Shaping a minibinder against YlqD

A phenylalanine stands out on one helix of YlqD, an uncharacterized protein from Bacillus subtilis, offering a broad nonpolar face beside a patch of charged residues.

Target sequence: MQIIHRVAVMQVLTERSKEKLLASFAEKKQMLERECSQLYFQLRKHEKEQQNPNMIEQFKKAIEKRKDDIKIIDFQIAQVHTLPLGSELKEKEVDALLTIEAGDDWHEKTAANTIVIKDGKVIEIRQR

Starting binder, 80 residues: SMTAEEFVESLLEALGAADDPRVRRAIRDYLRGRLNPLKLAKRVERELGGRPSVDEILSFLTRGNAASPEEIEERVRAAQ

Computed backbone of the complex, before any changes:
């Protein structure tokens, strides 16, 4: 009988994977900055057209949310710069098929497995 | 690597809030993933009367990054 088992995928922080992680944060930040500019343009347009105050307040809240998200990304970038190389960061979880048979030790068989990736290669499969 | 309790005490000392139970609880909530770093900084700023500022508190959090890989992963995930 097969069951589905969640497996953690850990990424080793190398110079290359650090660059990719920082580039991903920079891309997300740029997207949020563009969204802020678009929302701010719409806010000015609606203020000029004297739209109702509830709509204007919704635009202001949407801009503030993006500005807050940008602050969080800046914090994440700063933290990545303090991480020692060789650190393991959880990248994602994947589903794996696990064969269960009568006589298996349930806790041993279903213990969470971890896949460790370094620069695109699986370097370790760790059983917890 | 720094334990979660060592991180809490270090941050409380840096904030000048060593005996503040509300700030201590907020830092623990942050480590448990219940607060992102910005929400933590805003809550601490409010509890301490506006000083340090949100930006200064965020700087203290960054400088306190001698946490374990598990704690760092939690903070990164919680900030999403």
């Amino acid at each position: 009988m097969q069951i589905i088992h969640r497996v953690a995928v850990m990424q080793v922080l190398t110079e290359r994977s650090k660059e990719k992680l920082l580039a991903s944060f920079a891309e997300k930040k740029q997207m949020l900055e563009r969204e802020c500019s678009q929302l701010y343009f719409q806010l000015r347009k609606h203020e000029k057209e004297q739209q109702n105050p509830n709509m204007i307040e919704q635009f202001k809240k949407a801009i503030e949310k993006r500005k807050d998200d940008i602050k969080i990304i800046d914090f994440q970038i700063a933290q990545v710069h303090t991480l020692p190389l060789g650190s393991e960061l959880k990248e994602k979880e994947v589903d794996a098929l696990l064969t269960i048979e009568a006589g298996d030790d349930w806790h041993e068989k279903t213990a969470a497995n971890t896949i460790v990736i370094k620069d695109g290669k699986v370097i370790e499969i760790r059983q917890r | 690597s720094m334990t979660a309790e060592e991180f809490v005490e270090s941050l409380l000392e840096a904030l000048g809030a060593a005996d503040d139970p509300r700030v201590r609880r907020a830092i623990r909530d942050y480590l448990r993933g219940r607060l992102n770093p910005l929400k933590l900084a805003k809550r601490v700023e409010r509890e301490l009367g506006g000083r340090p500022s949100v930006d200064e508190i965020l700087s203290f959090l960054t400088r306190g990054n001698a946490a374990s890989p598990e704690e760092i992963e939690e903070r990164v995930r919680a900030a999403q």

That phenylalanine is target F75, and binder P37 and L61 rest against it. Binder L38 lies across target D68, K71 and I72, while binder T62 meets target A78. Salt bridges join binder K42 to target D68 and binder D55 to target K71. All structures and outcomes here come from computational prediction, and none has been confirmed by experiment. The starting design is the initial running best.

The first candidate, L38Y+V76T, is predicted to bind more weakly. No reliable binding arrangement emerges. Binder V76 has no lasting contact to lose, so tyrosine's bulk at position 38 is the likelier cause, though the two are not separated.

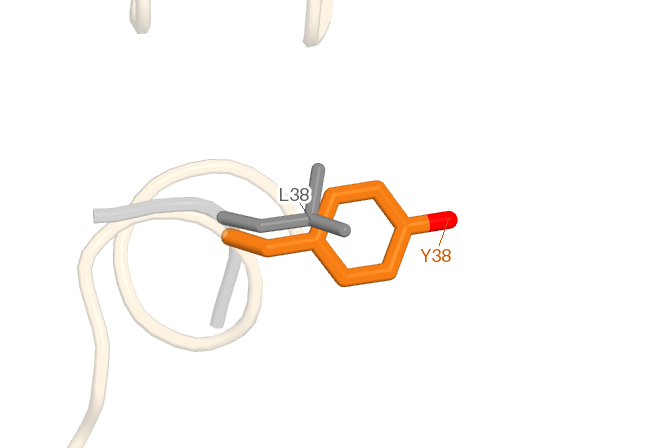
L38Y, with the old binder overlaid on the new pose, the old side chain gray and the new one orange; target residues, blue in close-ups, are too distant to appear. Each close-up shows one of several predicted models, with close polar atoms joined by dashes; the text goes by what most predictions agree on, which may be fewer bonds.

M2P+T62A is predicted to bind more tightly and becomes the running best. The binder shifts, and its A62 keeps target A78, gains target F75 and forms a backbone hydrogen bond to target T82. A smaller side chain may let the helices approach, although binder P2 could contribute without touching the target.

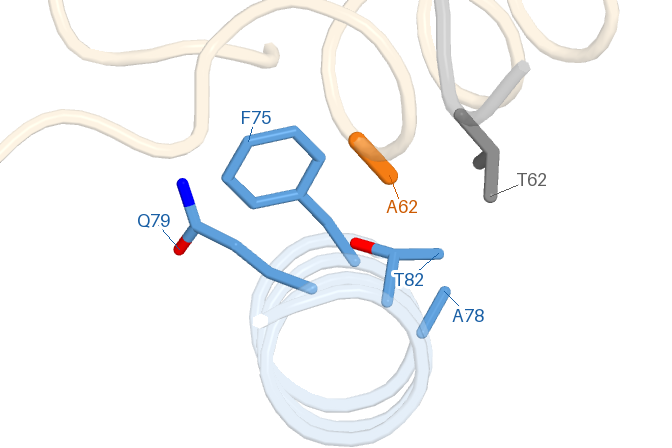
T62A with target F75, A78, Q79 and T82.

With A17G+P69D, predicted binding is far weaker. Neither original residue holds the target, yet the binder's placement becomes uncertain. The contacts do not explain this loss.

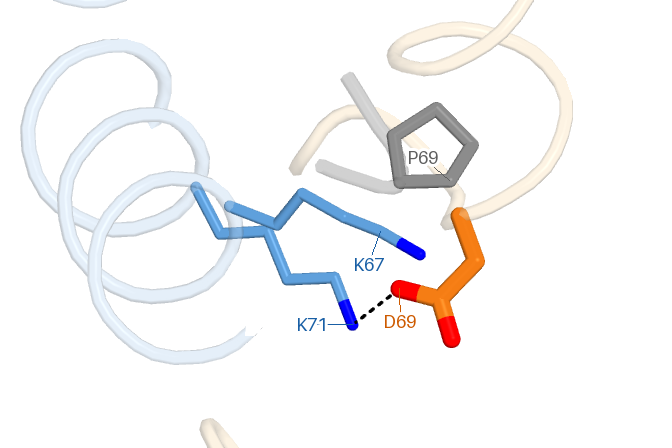
P69D with target K67 and K71, the old binder overlaid on the new pose.

L38V+N65G is predicted to bind about as tightly as the running best and is not kept. In a shifted pose, valine retains leucine's contacts with target D68 and I72 and adds K71, while binder K42 gains a salt bridge to target E64. A smaller aliphatic residue seems tolerable at position 38.

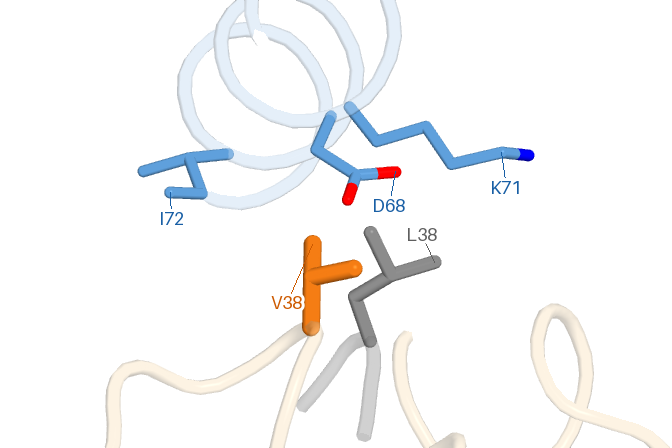
L38V with target D68, K71 and I72.

Y30F+N65M gives slightly weaker predicted binding. Methionine settles against target Q79, which asparagine only grazes, but binder residue 30 loses its hydroxyl and its light touch on target F75. That loss may outweigh the gain.

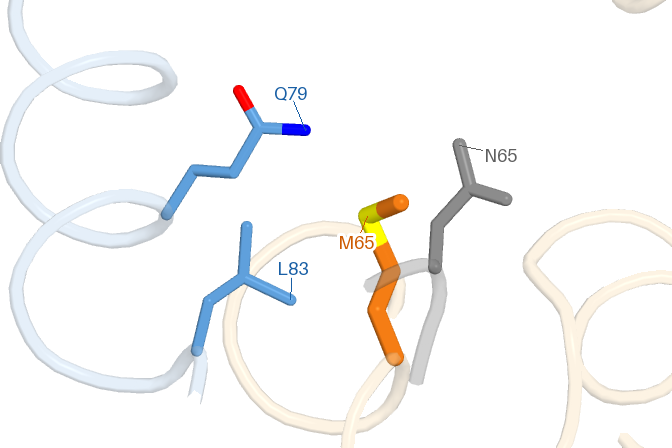
N65M beside target Q79 and L83.

The candidate L38I+E45A+D55E+P69D is predicted to bind far more weakly. It alters both the leucine on target I72 and the aspartate paired with target K71, and yields no dependable pose. Even conservative substitutions change shape and reach, but any of the four could be responsible.

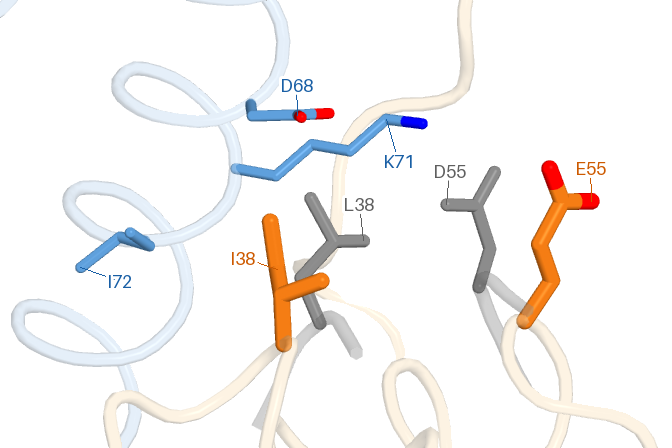
L38I and D55E with target D68, K71 and I72.

For A62F+E70D, the prediction is much weaker binding. Binder A62 sits close against target F75 and A78, where a phenyl ring plausibly has no room, although the new complex is too uncertain to show this.

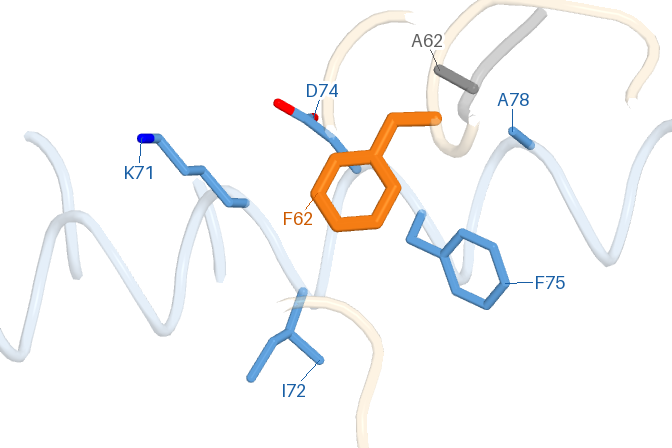
A62F with target K71, I72, D74, F75 and A78, the old binder overlaid on the new pose.

P37Y+A62V+P69D is also predicted to bind far more weakly, with no trustworthy placement. Two binder residues touching target F75 grow at once, which suggests crowding. However, P69D has now appeared in three large losses and may do harm itself.

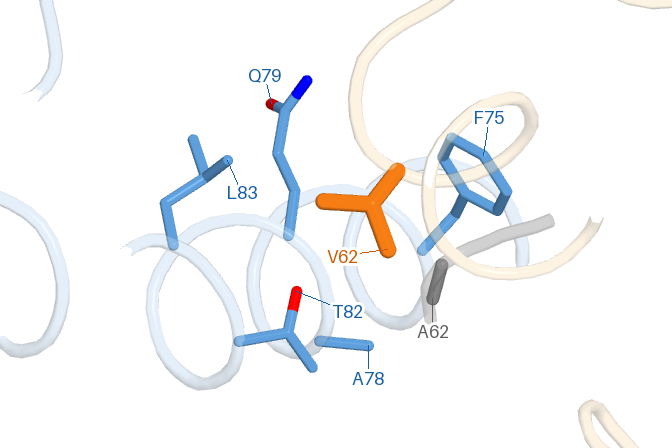
A62V with target F75, A78, Q79, T82 and L83.

K42R+N65G+A66P sharply weakens predicted binding and leaves the pose unresolved. Arginine preserves the charge facing target D68, and N65G has been tolerated before. Suspicion therefore falls on proline, which may constrain the binder loop that brushes target L83.

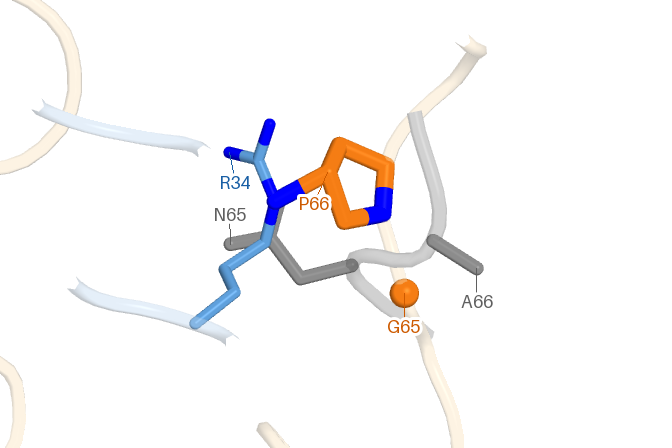
A66P and N65G with target R34, the old binder overlaid on the new pose.

L38W+E70Y is predicted to bind much more weakly. No clear complex replaces the one in which binder L38 meets target D68 and I72. As with tyrosine, a large ring may not fit here, although E70Y could share the blame.

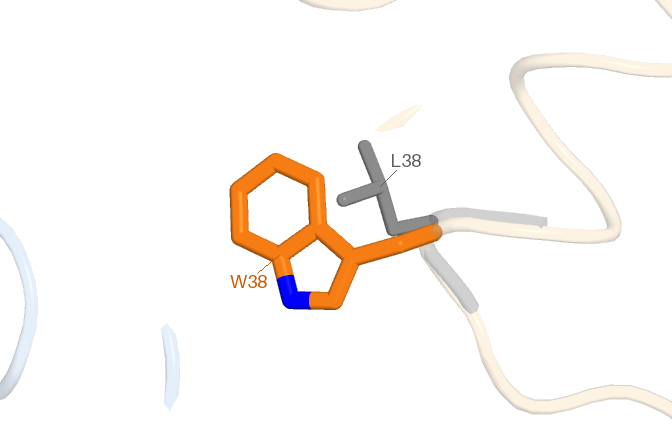
L38W, the old binder overlaid on the new pose, with no target residue near enough to draw.

K42R+L61V+R63K+N65G is predicted to bind more tightly, and all four substitutions join the running best. Binder R42 keeps the salt bridge to target D68, and V61 stays on target F75. Binder residue 63 gives up a faint contact with target T82, which G65 now skims. Smaller residues at 61 and 65 may ease the accompanying shift in pose, but no single substitution can be credited.

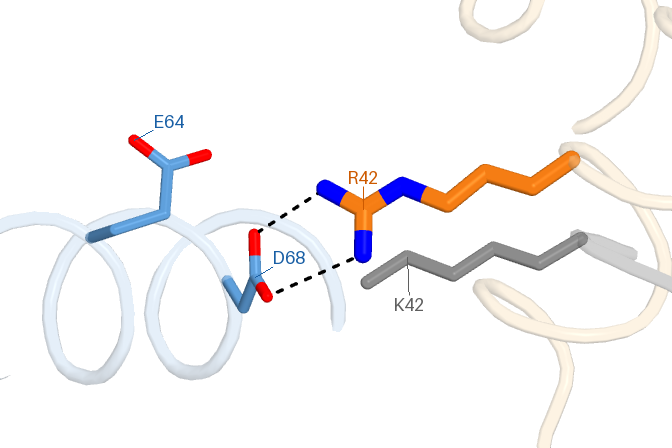
K42R with target E64 and D68.

E71I+R75L+R77K is predicted to bind far more tightly and becomes the running best. Where binder R75 only brushes target L83, leucine nestles among target F25, Q76, Q79 and V80. Binder A78 and A79 also reach target F25, and the A79 backbone hydrogen bonds to target S24. Binder I71 makes only a glancing contact and K77 no steady one. The likeliest reading is that replacing a charge with leucine lets the binder's fifth helix settle onto a second hydrophobic patch, though the substitution is not tested alone.

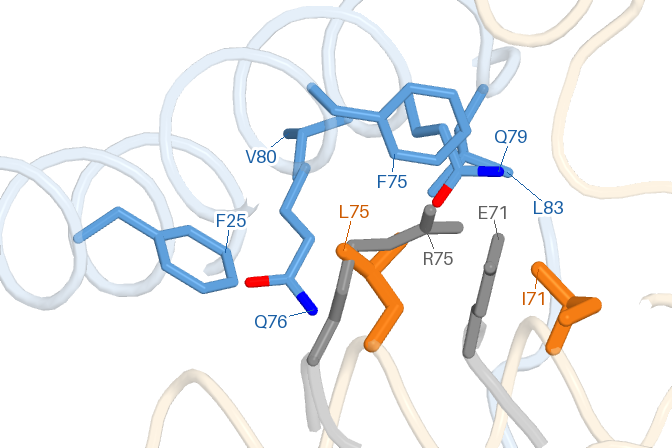
R75L and E71I with target F25, F75, Q76, Q79, V80 and L83.

P2M+A62T+G65N+I71E restores four starting residues and is predicted to bind far more weakly. Binder L75 remains, yet no convincing pose forms. The leucine apparently needs support, perhaps from small A62 against target F75 or from G65 and I71 near target Q79.

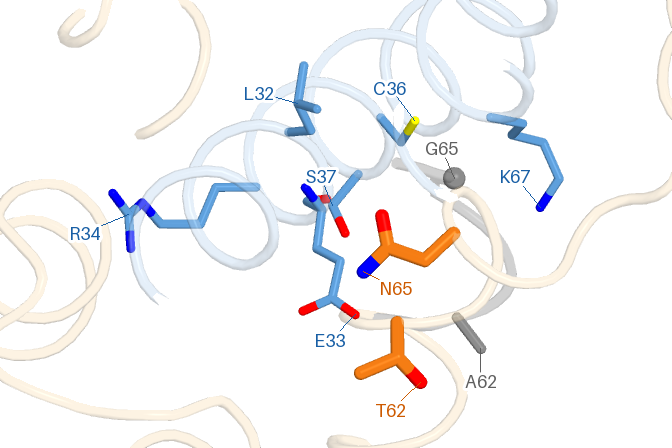
G65N and A62T with target L32, E33, R34, C36, S37 and K67, the old binder overlaid on the new pose.

I72N+A79V probably binds more weakly, according to the prediction. Polar asparagine only grazes target L89, on which binder I72 rests. Valine leaves alanine's place at target S24 and F25 for Q11 and S17, and binder L75 loses target F25, Q76 and Q79. Either substitution could be displacing the fifth helix.

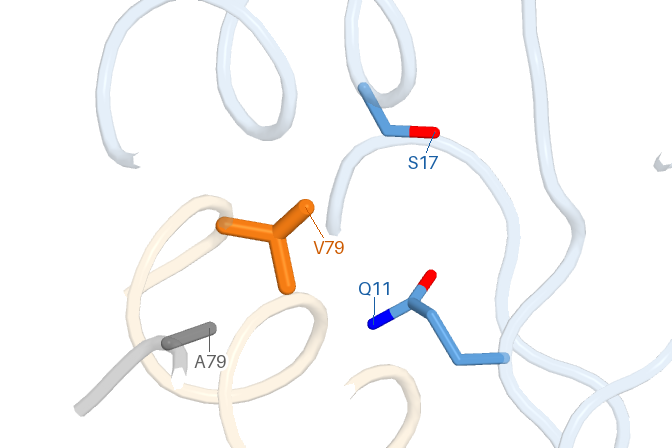
A79V with target Q11 and S17, the old binder overlaid on the new pose.

For R42K+A79L, predicted binding is again probably weaker. The salt bridge to target D68 survives, but binder residue 79 moves to target S17 and binder L75 loses the same partners. Two larger replacements with similar consequences suggest that this pose needs a small residue at position 79.

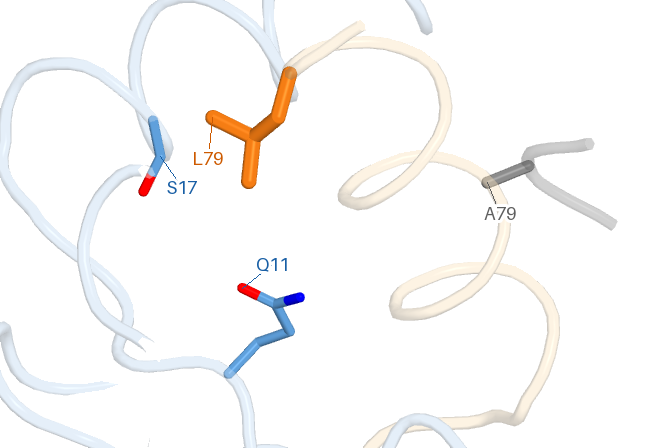
A79L with target Q11 and S17, the old binder overlaid on the new pose.

P2M+D20N+G65R+L75R is predicted to bind more weakly. Binder R65 hydrogen bonds to the backbone of target T82, and binder R75 makes a backbone hydrogen bond with target Q76. However, leucine's packing around target F25 disappears, and binder I72 and V76 leave target L89. The new polar contacts seem a poor exchange for buried nonpolar surface.

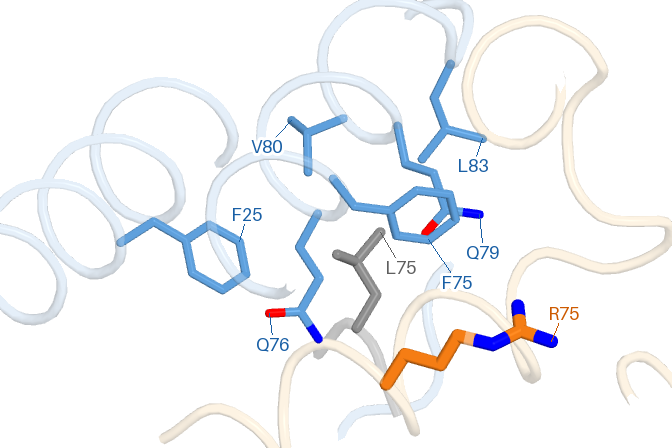
L75R with target F25, F75, Q76, Q79, V80 and L83.

With A66Q+I72D, the design is predicted to bind more weakly. Glutamine only skims target Q79, aspartate abandons target L89, and binder L75 loses target Q76, Q79 and V80. Together with the asparagine result, this suggests that binder position 72 needs a hydrophobic side chain.

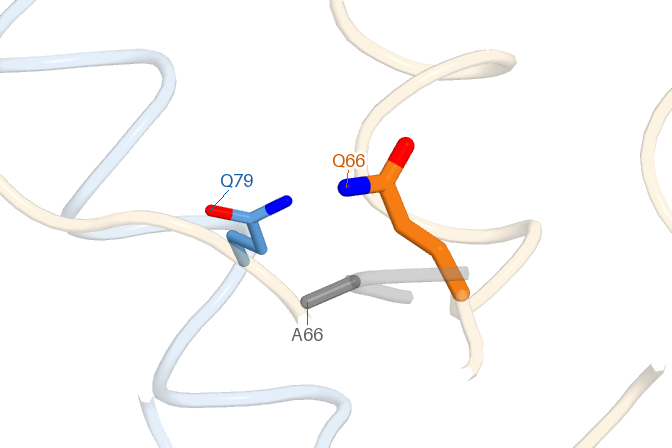
A66Q with target Q79, the old binder overlaid on the new pose.

L38K+V61W+A79H is predicted to bind far more weakly, with no settled pose. It puts a positive charge near target K71 and enlarges the residues facing target F75 and F25. Repulsion and crowding are both plausible, but cannot be told apart.

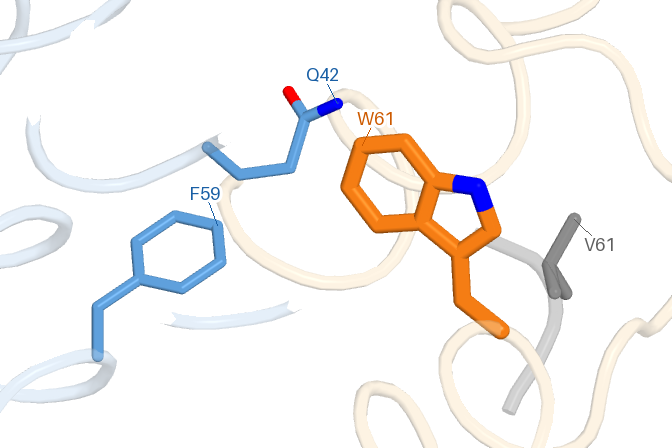
V61W with target Q42 and F59, the old binder overlaid on the new pose.

The best design overall carries M2P+K42R+L61V+T62A+R63K+N65G+E71I+R75L+R77K. It is predicted to bind far more tightly than the start, and its interface is modelled with moderate confidence.

Final sequence: SPTAEEFVESLLEALGAADDPRVRRAIRDYLRGRLNPLKLARRVERELGGRPSVDEILSFVAKGGAASPEIIEELVKAAQ

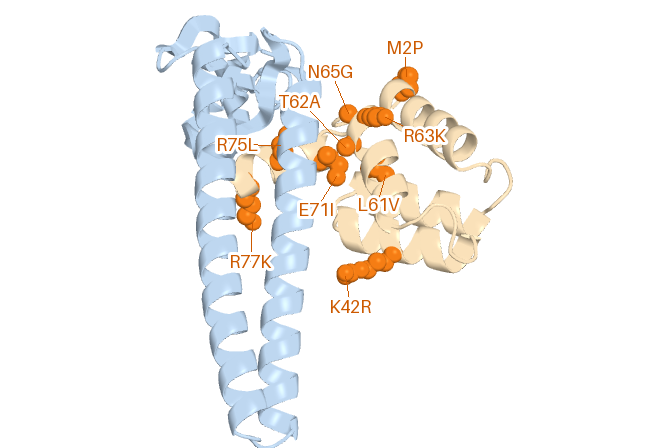
The whole final complex, with the target pale blue, the binder pale orange and side chains that differ from the start as orange spheres.

The predictions favor a binder that covers two target phenylalanines. Around target F75, they favor compact nonpolar residues at binder P37, L58, V61 and A62, with Y30 joining them and hydrogen bonding to target Q79. Leucine or valine suits binder position 38, against target I72. Beside it, a positive residue at binder 42 pairs with target D68, and aspartate at binder 55 pairs with target K71.

Around target F25, they favor leucine at binder 75 and small alanines at 78 and 79, with hydrophobic binder I72 and V76 resting on target L89. They disfavor large rings at binder 37, 38, 61 and 62, polar or charged residues at 72, arginine at 75, added bulk at 79, proline at 66 and aspartate at 69. Because every candidate combines substitutions, each of these preferences remains an inference.